Editing a nanobody against a bacterial response regulatory domain

The target is a bacterial response regulatory domain-containing protein: MGTALVVEDSSTDMQIITSCLQQGGINVLVAHSGEEALAKISTQKPDVIILDIVLPGRSGFEVCRELKTAAETSNIPVVICSTKGGEMDKFWGMKQGADAYLAKPVDQNELVRTVKQLIRP

The starting binder is a nanobody: DVQLVESGGGLVQAGGSLRLSCAASGFSVRTNSMYWGRQAPGKGREWVSGIFGRNGYTAYASSVKGRFTISRDNAKNTLYLQMNNLKPEDTALYYCAKVVPTPDSDPYSEDYDYWGQGTQVTVSS

Modelled complex:
Amino acid sequence: MGTALVVEDSSTDMQIITSCLQQGGINVLVAHSGEEALAKISTQKPDVIILDIVLPGRSGFEVCRELKTAAETSNIPVVICSTKGGEMDKFWGMKQGADAYLAKPVDQNELVRTVKQLIRP
Amino acid sequence: DVQLVESGGGLVQAGGSLRLSCAASGFSVRTNSMYWGRQAPGKGREWVSGIFGRNGYTAYASSVKGRFTISRDNAKNTLYLQMNNLKPEDTALYYCAKVVPTPDSDPYSEDYDYWGQGTQVTVSS
Repeated sequence: MGTALVVEDSSTDMQIITSCLQQGGINVLVAHSGEEALAKISTQKPDVIILDIVLPGRSGFEVCRELKTAAETSNIPVVICSTKGGEMDKFWGMKQGADAYLAKPVDQNELVRTVKQLIRP
Repeated sequence: DVQLVESGGGLVQAGGSLRLSCAASGFSVRTNSMYWGRQAPGKGREWVSGIFGRNGYTAYASSVKGRFTISRDNAKNTLYLQMNNLKPEDTALYYCAKVVPTPDSDPYSEDYDYWGQGTQVTVSS
């Protein structure tokens, strides 16, 4: 019943992630850059943000830090997705305030479960 | 006021197990991101495992995944690392840490985190 904002530059990865979420009964908003994501959040606050690290312009780490330091958005859960499951990506996601980390290719059950846990009160 | 005290280290034969504890005070382990790191002699610090904020999502370095389990006991305000099937390359000083958000001017720094003094783990062959 919640709404997820998916921030992803790759059309292939976007389609995979959005299809997984929609099949899990989650409404989806999309953005293709950090800047587009911030603009959409200012118009409609999602219940969770799914954020790729590799984005044009500002990285997903920078976007996550901005979201978590601003009072208006700091309570929105952020899930970082990355094609690299390296220790550095997990560590820096944690340092920027991310609420979860998922490696690509995403597992549908893990993605949906993680999102539903984060948007439940 | 933040204090982290590690314990449970020691000498163990390869294939053995140890459970490390990190007693925390001055903050709640339930709501704060925390991690275990380790440092072997002559090497840099290596992140081992983390537990993310209130949600409690856990992540592991590839070198320990499947062998180590991070957990926390909110009632005891304590973080744990269960280490199974230990190998000589796991020999290191193990420390726990509490994440502190970095400032915009220094966004990629561990220096703001609170760390314990560590507990030594030595794995003999």

Numbering runs sequentially along each chain rather than following an antibody scheme. None of these binders was made or tested; all structures and outcomes are computed.

The site centers on a target helix bearing Glu87, Lys90, Phe91, Trp92, Met94 and Lys95, and continues through a loop to the strand residues Ala100 and Tyr101. It mixes nonpolar surface with charged groups. Each candidate is built on and compared with the template, the best design so far.

We begin with Val99 to Gln in the binder's CDR3, where valine rests against target Met94 and Lys95. When this edit enters the template, predicted binding declines. No reliable pose emerges, but a longer, polar side chain may suit this nonpolar contact poorly. Valine stays.

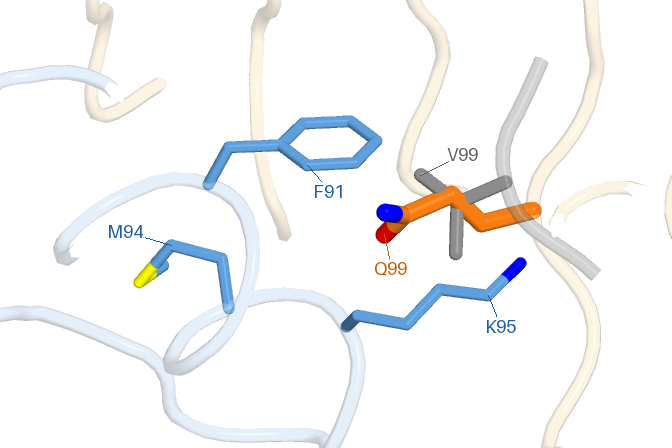
Val99 to Gln, with the old side chain gray, the new one orange, and target Phe91, Met94 and Lys95 blue. Dashes in these pictures mark polar contacts in a single prediction; only those that persist from model to model count as bonds in the text.

Ser33 to Leu enlarges a CDR1 residue that touches target Met94. Introduce it and what you get is a decline in predicted binding. The complex cannot be modelled with confidence, so crowding by leucine is only a possible cause. The edit is dropped.

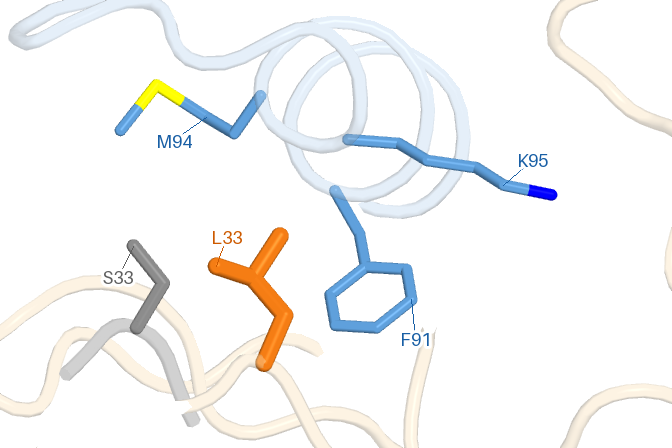
Ser33 to Leu beside target Phe91, Met94 and Lys95.

Phe52 to Thr and Tyr57 to Leu replace two CDR2 rings. Phe52 covers target Met94, Ala98, Asp99 and Ala100, while Tyr57 lies on target Ala100 and Tyr101 and hydrogen-bonds to the latter's backbone. The pair leaves the predicted hold looser than the template's. There is no dependable pose, though lost aromatic packing is a plausible cost. Neither edit is kept.

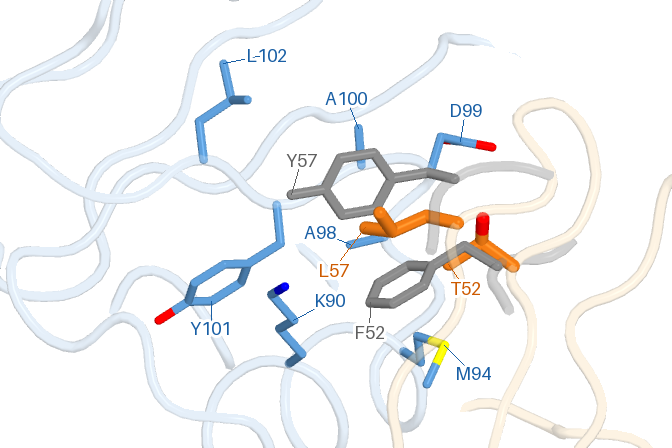
Phe52 to Thr and Tyr57 to Leu near target Met94, Ala100 and Tyr101.

Phe52 to Leu comes with Tyr108 to Ala, which removes a CDR3 ring from target Trp92. One would expect this candidate to bind more weakly than the template. Its placement is uncertain, and either smaller side chain could be responsible. Both rings stay.

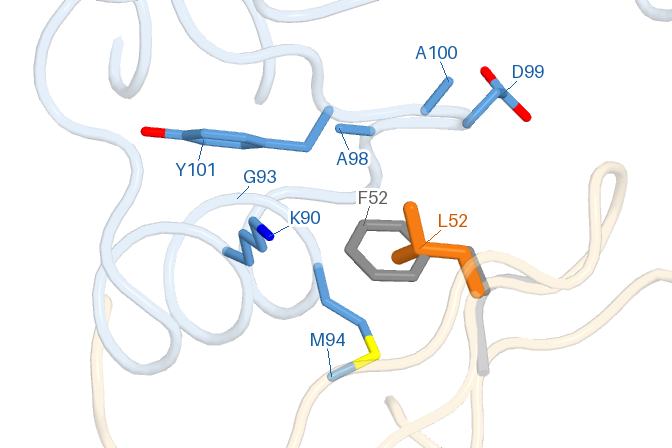
Phe52 to Leu among target Lys90, Met94, Ala98 and Ala100.

Another candidate combines Phe52 to Asn and Tyr57 to Leu with Glu110 to Met, at a CDR3 position touching target Phe91. Given these edits, it is expected to fall short of the template. With no trustworthy pose, their effects cannot be separated, and all are discarded.

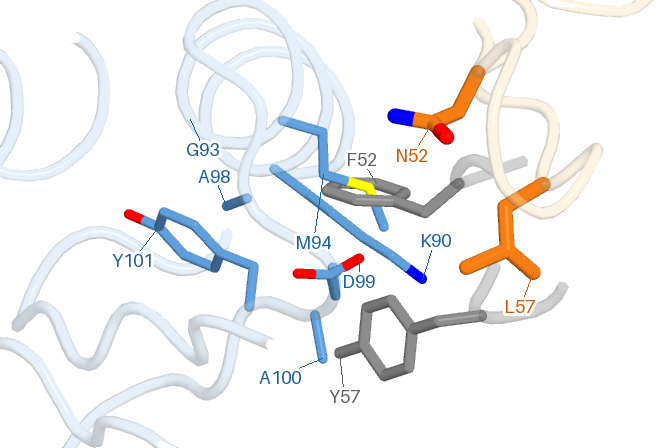
Phe52 to Asn and Tyr57 to Leu near target Met94, Asp99 and Tyr101.

Tyr57 to Glu, on its own, puts an acid where the ring meets target Ala100 and Tyr101. This edit makes the binder a far better predicted partner for the target. Glu57 keeps the hydrogen bond to the target's Tyr101 backbone and adds a salt bridge to its Lys90; elsewhere, binder Pro101 gains contact with target Gly97. Pairing a charge while preserving the backbone bond probably explains the gain. This becomes the template.

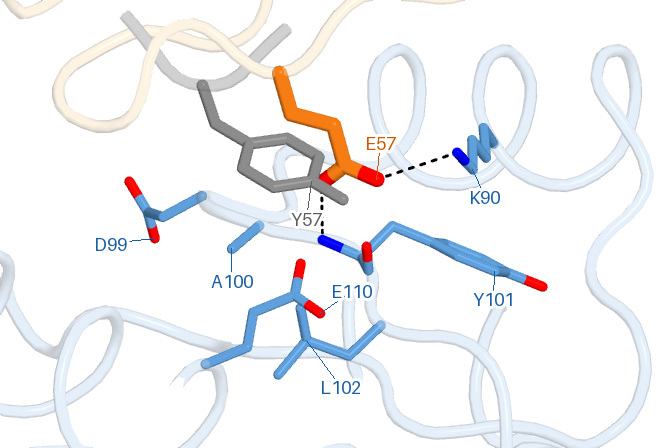
Tyr57 to Glu with target Lys90, Ala100 and Tyr101.

Ile51 to Tyr and Asn55 to Ser both alter CDR2. Ile51 only grazes target Met94, and Asn55 brushes target Asp99, Ala100, Thr114 and Gln117. When both are introduced, predicted binding improves. Tyr51 remains peripheral, but Ser55 hydrogen-bonds to the target's Asp99 backbone and sits against its Ala100. Binder Arg54 also gains a backbone hydrogen bond with target Gln117. The contacts suggest that the short serine fits more closely, although neither edit is isolated. Both join the template.

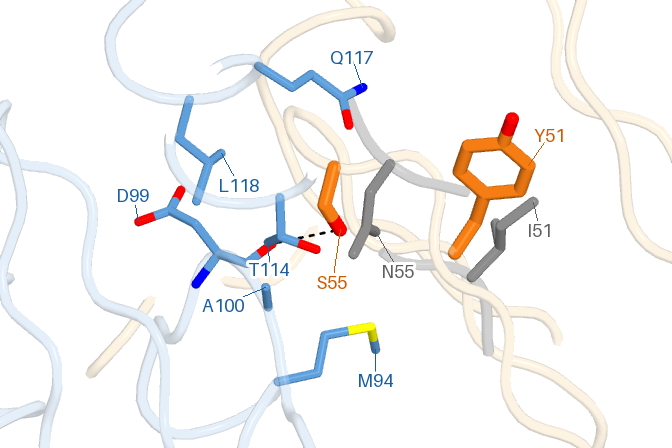
Asn55 to Ser and Ile51 to Tyr near target Met94, Asp99, Ala100 and Gln117.

Now take Tyr35 to Phe, Phe52 to Leu and Glu57 to Arg. In CDR1, Tyr35 touches target Phe91, Met94 and Lys95; Phe52 spans the target's helix and strand, and Glu57 pairs with target Lys90. Introduce all three and you get a steep decline in predicted binding. No convincing pose results. Arginine might repel that lysine, but the other edits could contribute. The template stands.

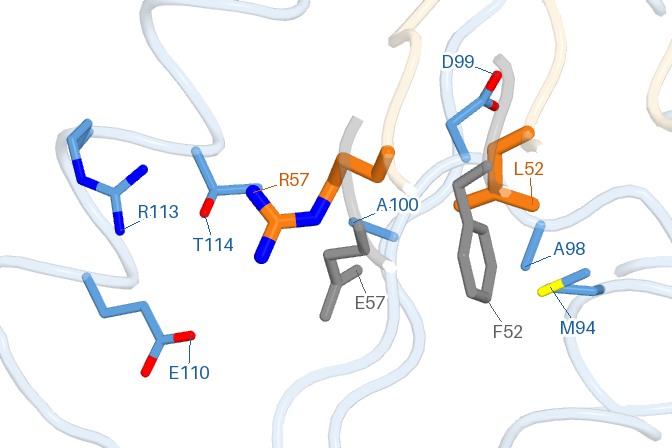
Phe52 to Leu and Glu57 to Arg with target Met94, Ala100, Glu110 and Arg113.

Gly50 to Leu and Thr58 to Tyr add bulk to CDR2, where Gly50 scarcely reaches target Met94 and Thr58 skims target Glu87 and Lys90. They leave the modelled grip looser. Leu50 presses on target Lys90, Phe91 and Met94, while Tyr58 finds no lasting partner. Binder Arg54 loses its bond with target Gln117 and approaches the like charge of target Lys68, and binder Ser55 leaves target Ala100. Added bulk may displace the loop despite the new packing. Neither edit is retained.

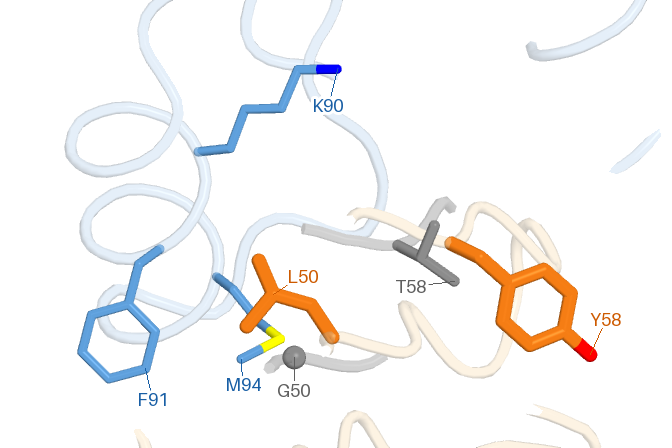
Gly50 to Leu and Thr58 to Tyr with target Lys90, Phe91 and Met94.

Pro101 to Lys changes a CDR3 residue nestled against target Lys68, Gln96 and Gly97. One would expect this candidate to bind much more weakly than the template. The new lysine only grazes target Lys68 and Thr69, although binder Thr102 and Pro103 gain hydrogen bonds with target Arg65. Lost packing and a positive charge beside target Lys68 are likely causes. Proline stays.

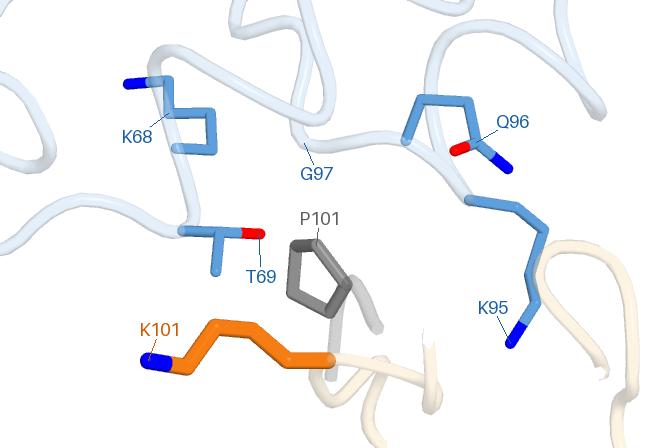
Pro101 to Lys near target Lys68, Thr69, Gln96 and Gly97.

Tyr35 to Phe removes a hydroxyl beside the target helix, and Ser105 to Tyr enlarges a CDR3 residue that brushes target Arg65. Given both, the candidate is expected to roughly equal the template. Phe35 keeps target Phe91 and Met94 but loses Lys95, while Tyr105 reaches target Trp92. The hydroxyl may be dispensable, or a loss and a gain may cancel. The template is unchanged.

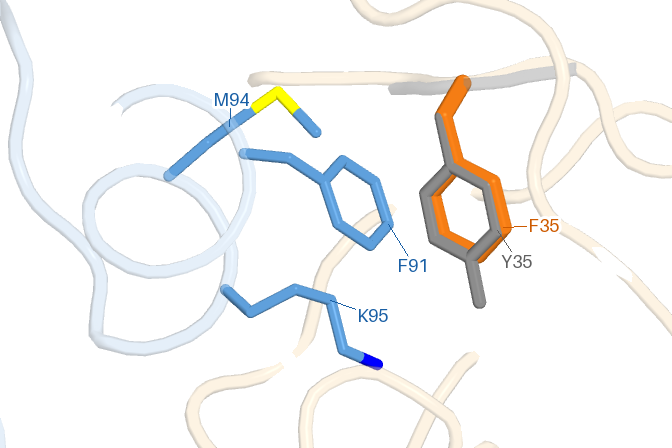
Tyr35 to Phe beside target Phe91, Met94 and Lys95.

Met34 to Leu, at a CDR1 position hardly touching target Met94, accompanies Phe52 to Leu and Ser105 to Tyr. Together they make the binder a far worse predicted partner. Leu52 retains only target Met94 and Ala100 from the ring's broad footprint, and binder Glu57 loses its salt bridge to target Lys90. Leu34 and Tyr105 make only glancing contacts. The ring may therefore support the neighboring charge pair, though this combination cannot prove it. All three are dropped.

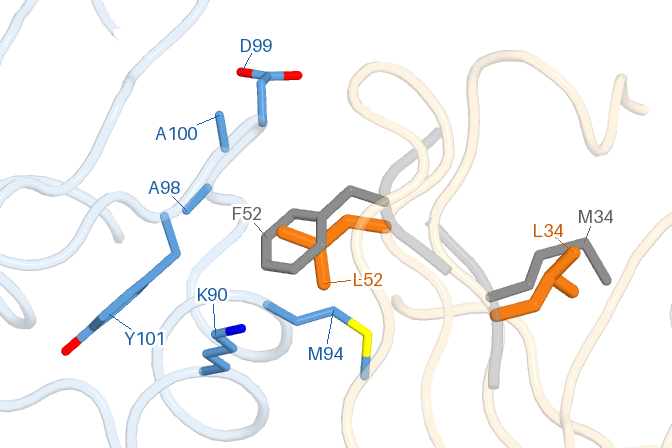
Phe52 to Leu and Met34 to Leu with target Lys90, Met94 and Ala100.

Tyr51 to Ile restores the starting residue at the edge of target Met94, while Pro101 to Ile replaces the proline against target Lys68, Gln96 and Gly97. When these enter the template, predicted binding holds about steady. Ile101 keeps those contacts and Ile51 remains marginal. Binder CDR3 gains contacts with target Arg65, while Tyr35 and Ser55 lose some packing. Isoleucine seems to fill proline's role where lysine does not. Neither edit is carried forward.

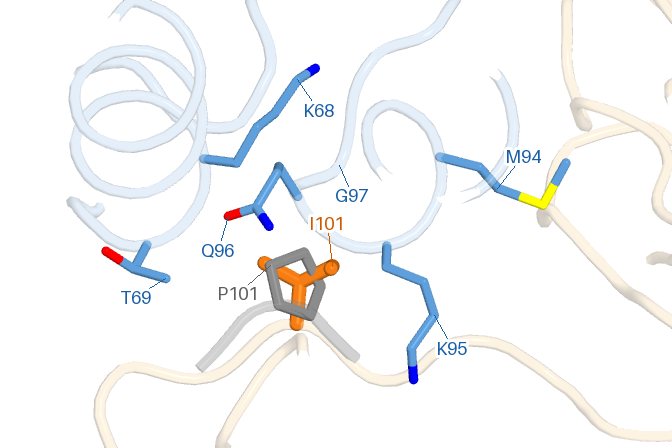
Pro101 to Ile near target Lys68, Gln96 and Gly97.

Met34 to Tyr enlarges a residue on the fringe of target Met94, and Phe52 to Val shortens the one spanning helix and strand. Introduce them and what you get is a large decline in predicted binding. No pose is reliable, but valine is plausibly too small to replace the ring. The template stands.

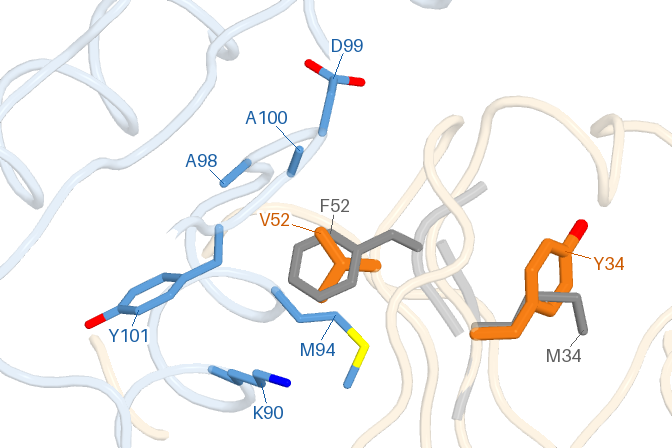
Phe52 to Val and Met34 to Tyr with target Met94, Ala98 and Tyr101.

Tyr51 to Ile now comes with Gly53 to Ser and Glu110 to Asp. In CDR2, Gly53 has no consistent target contact; Tyr51 grazes target Met94, and Glu110 grazes target Lys95. The edits leave the predicted hold tighter than the template's. Ser53 hydrogen-bonds to target Asp99, while Ile51 and Asp110 stay peripheral. Binder Arg54 gains packing on target Pro77, but nears target Lys68 and loses its bond with target Gln117. Binder Thr102 adds a backbone hydrogen bond with target Arg65. The serine's bond is a plausible contributor, though the credit belongs to the set. All three are kept.

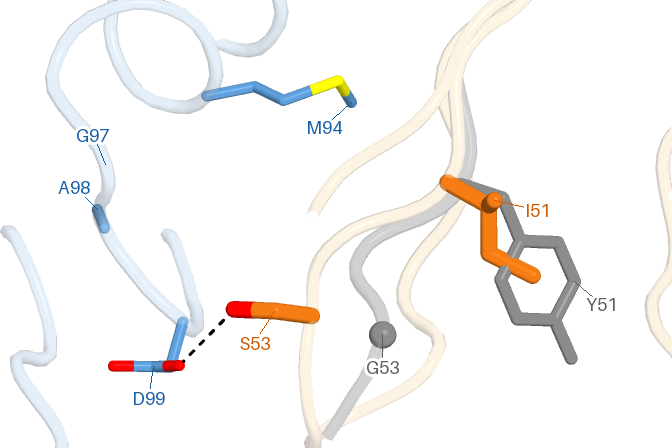
Gly53 to Ser and Tyr51 to Ile near target Met94, Gly97, Ala98 and Asp99.

That candidate is the best overall and is predicted to bind far better than the start, with a confidently modelled interface. Its net edits are Gly53 to Ser, Asn55 to Ser, Tyr57 to Glu and Glu110 to Asp.

Its sequence is: DVQLVESGGGLVQAGGSLRLSCAASGFSVRTNSMYWGRQAPGKGREWVSGIFSRSGETAYASSVKGRFTISRDNAKNTLYLQMNNLKPEDTALYYCAKVVPTPDSDPYSDDYDYWGQGTQVTVSS

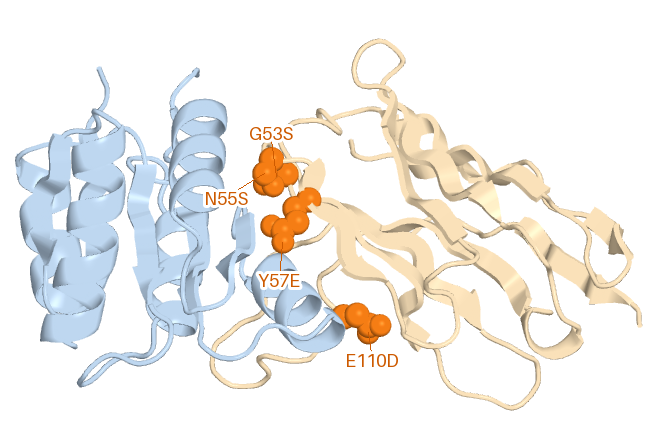
The final complex, with the target pale blue, the binder pale orange, and side chains that differ from the start as orange spheres.

For this target, the predictions favor nonpolar packing bordered by matched polar groups. Binder Phe52 covers target Met94 and the adjoining loop and strand, while aromatic rings at binder positions 35, 47 and 108 meet target Phe91 and Trp92. An acid at binder position 57, pairing with target Lys90, has the clearest support from a single edit. Serines at binder positions 53 and 55 offer hydrogen bonds to target Asp99. Binder Arg54, Lys65 and Asp113 complete the border with salt bridges to target Asp99, Glu87 and Lys95, respectively.

The predictions also favor a small residue at binder position 33, valine over glutamine at 99, and proline or isoleucine over lysine at 101. They disfavor adding bulk at 50 and 58 together. Every candidate lacking Phe52 has weaker predicted binding, and although each carries other edits too, removing that ring is best avoided.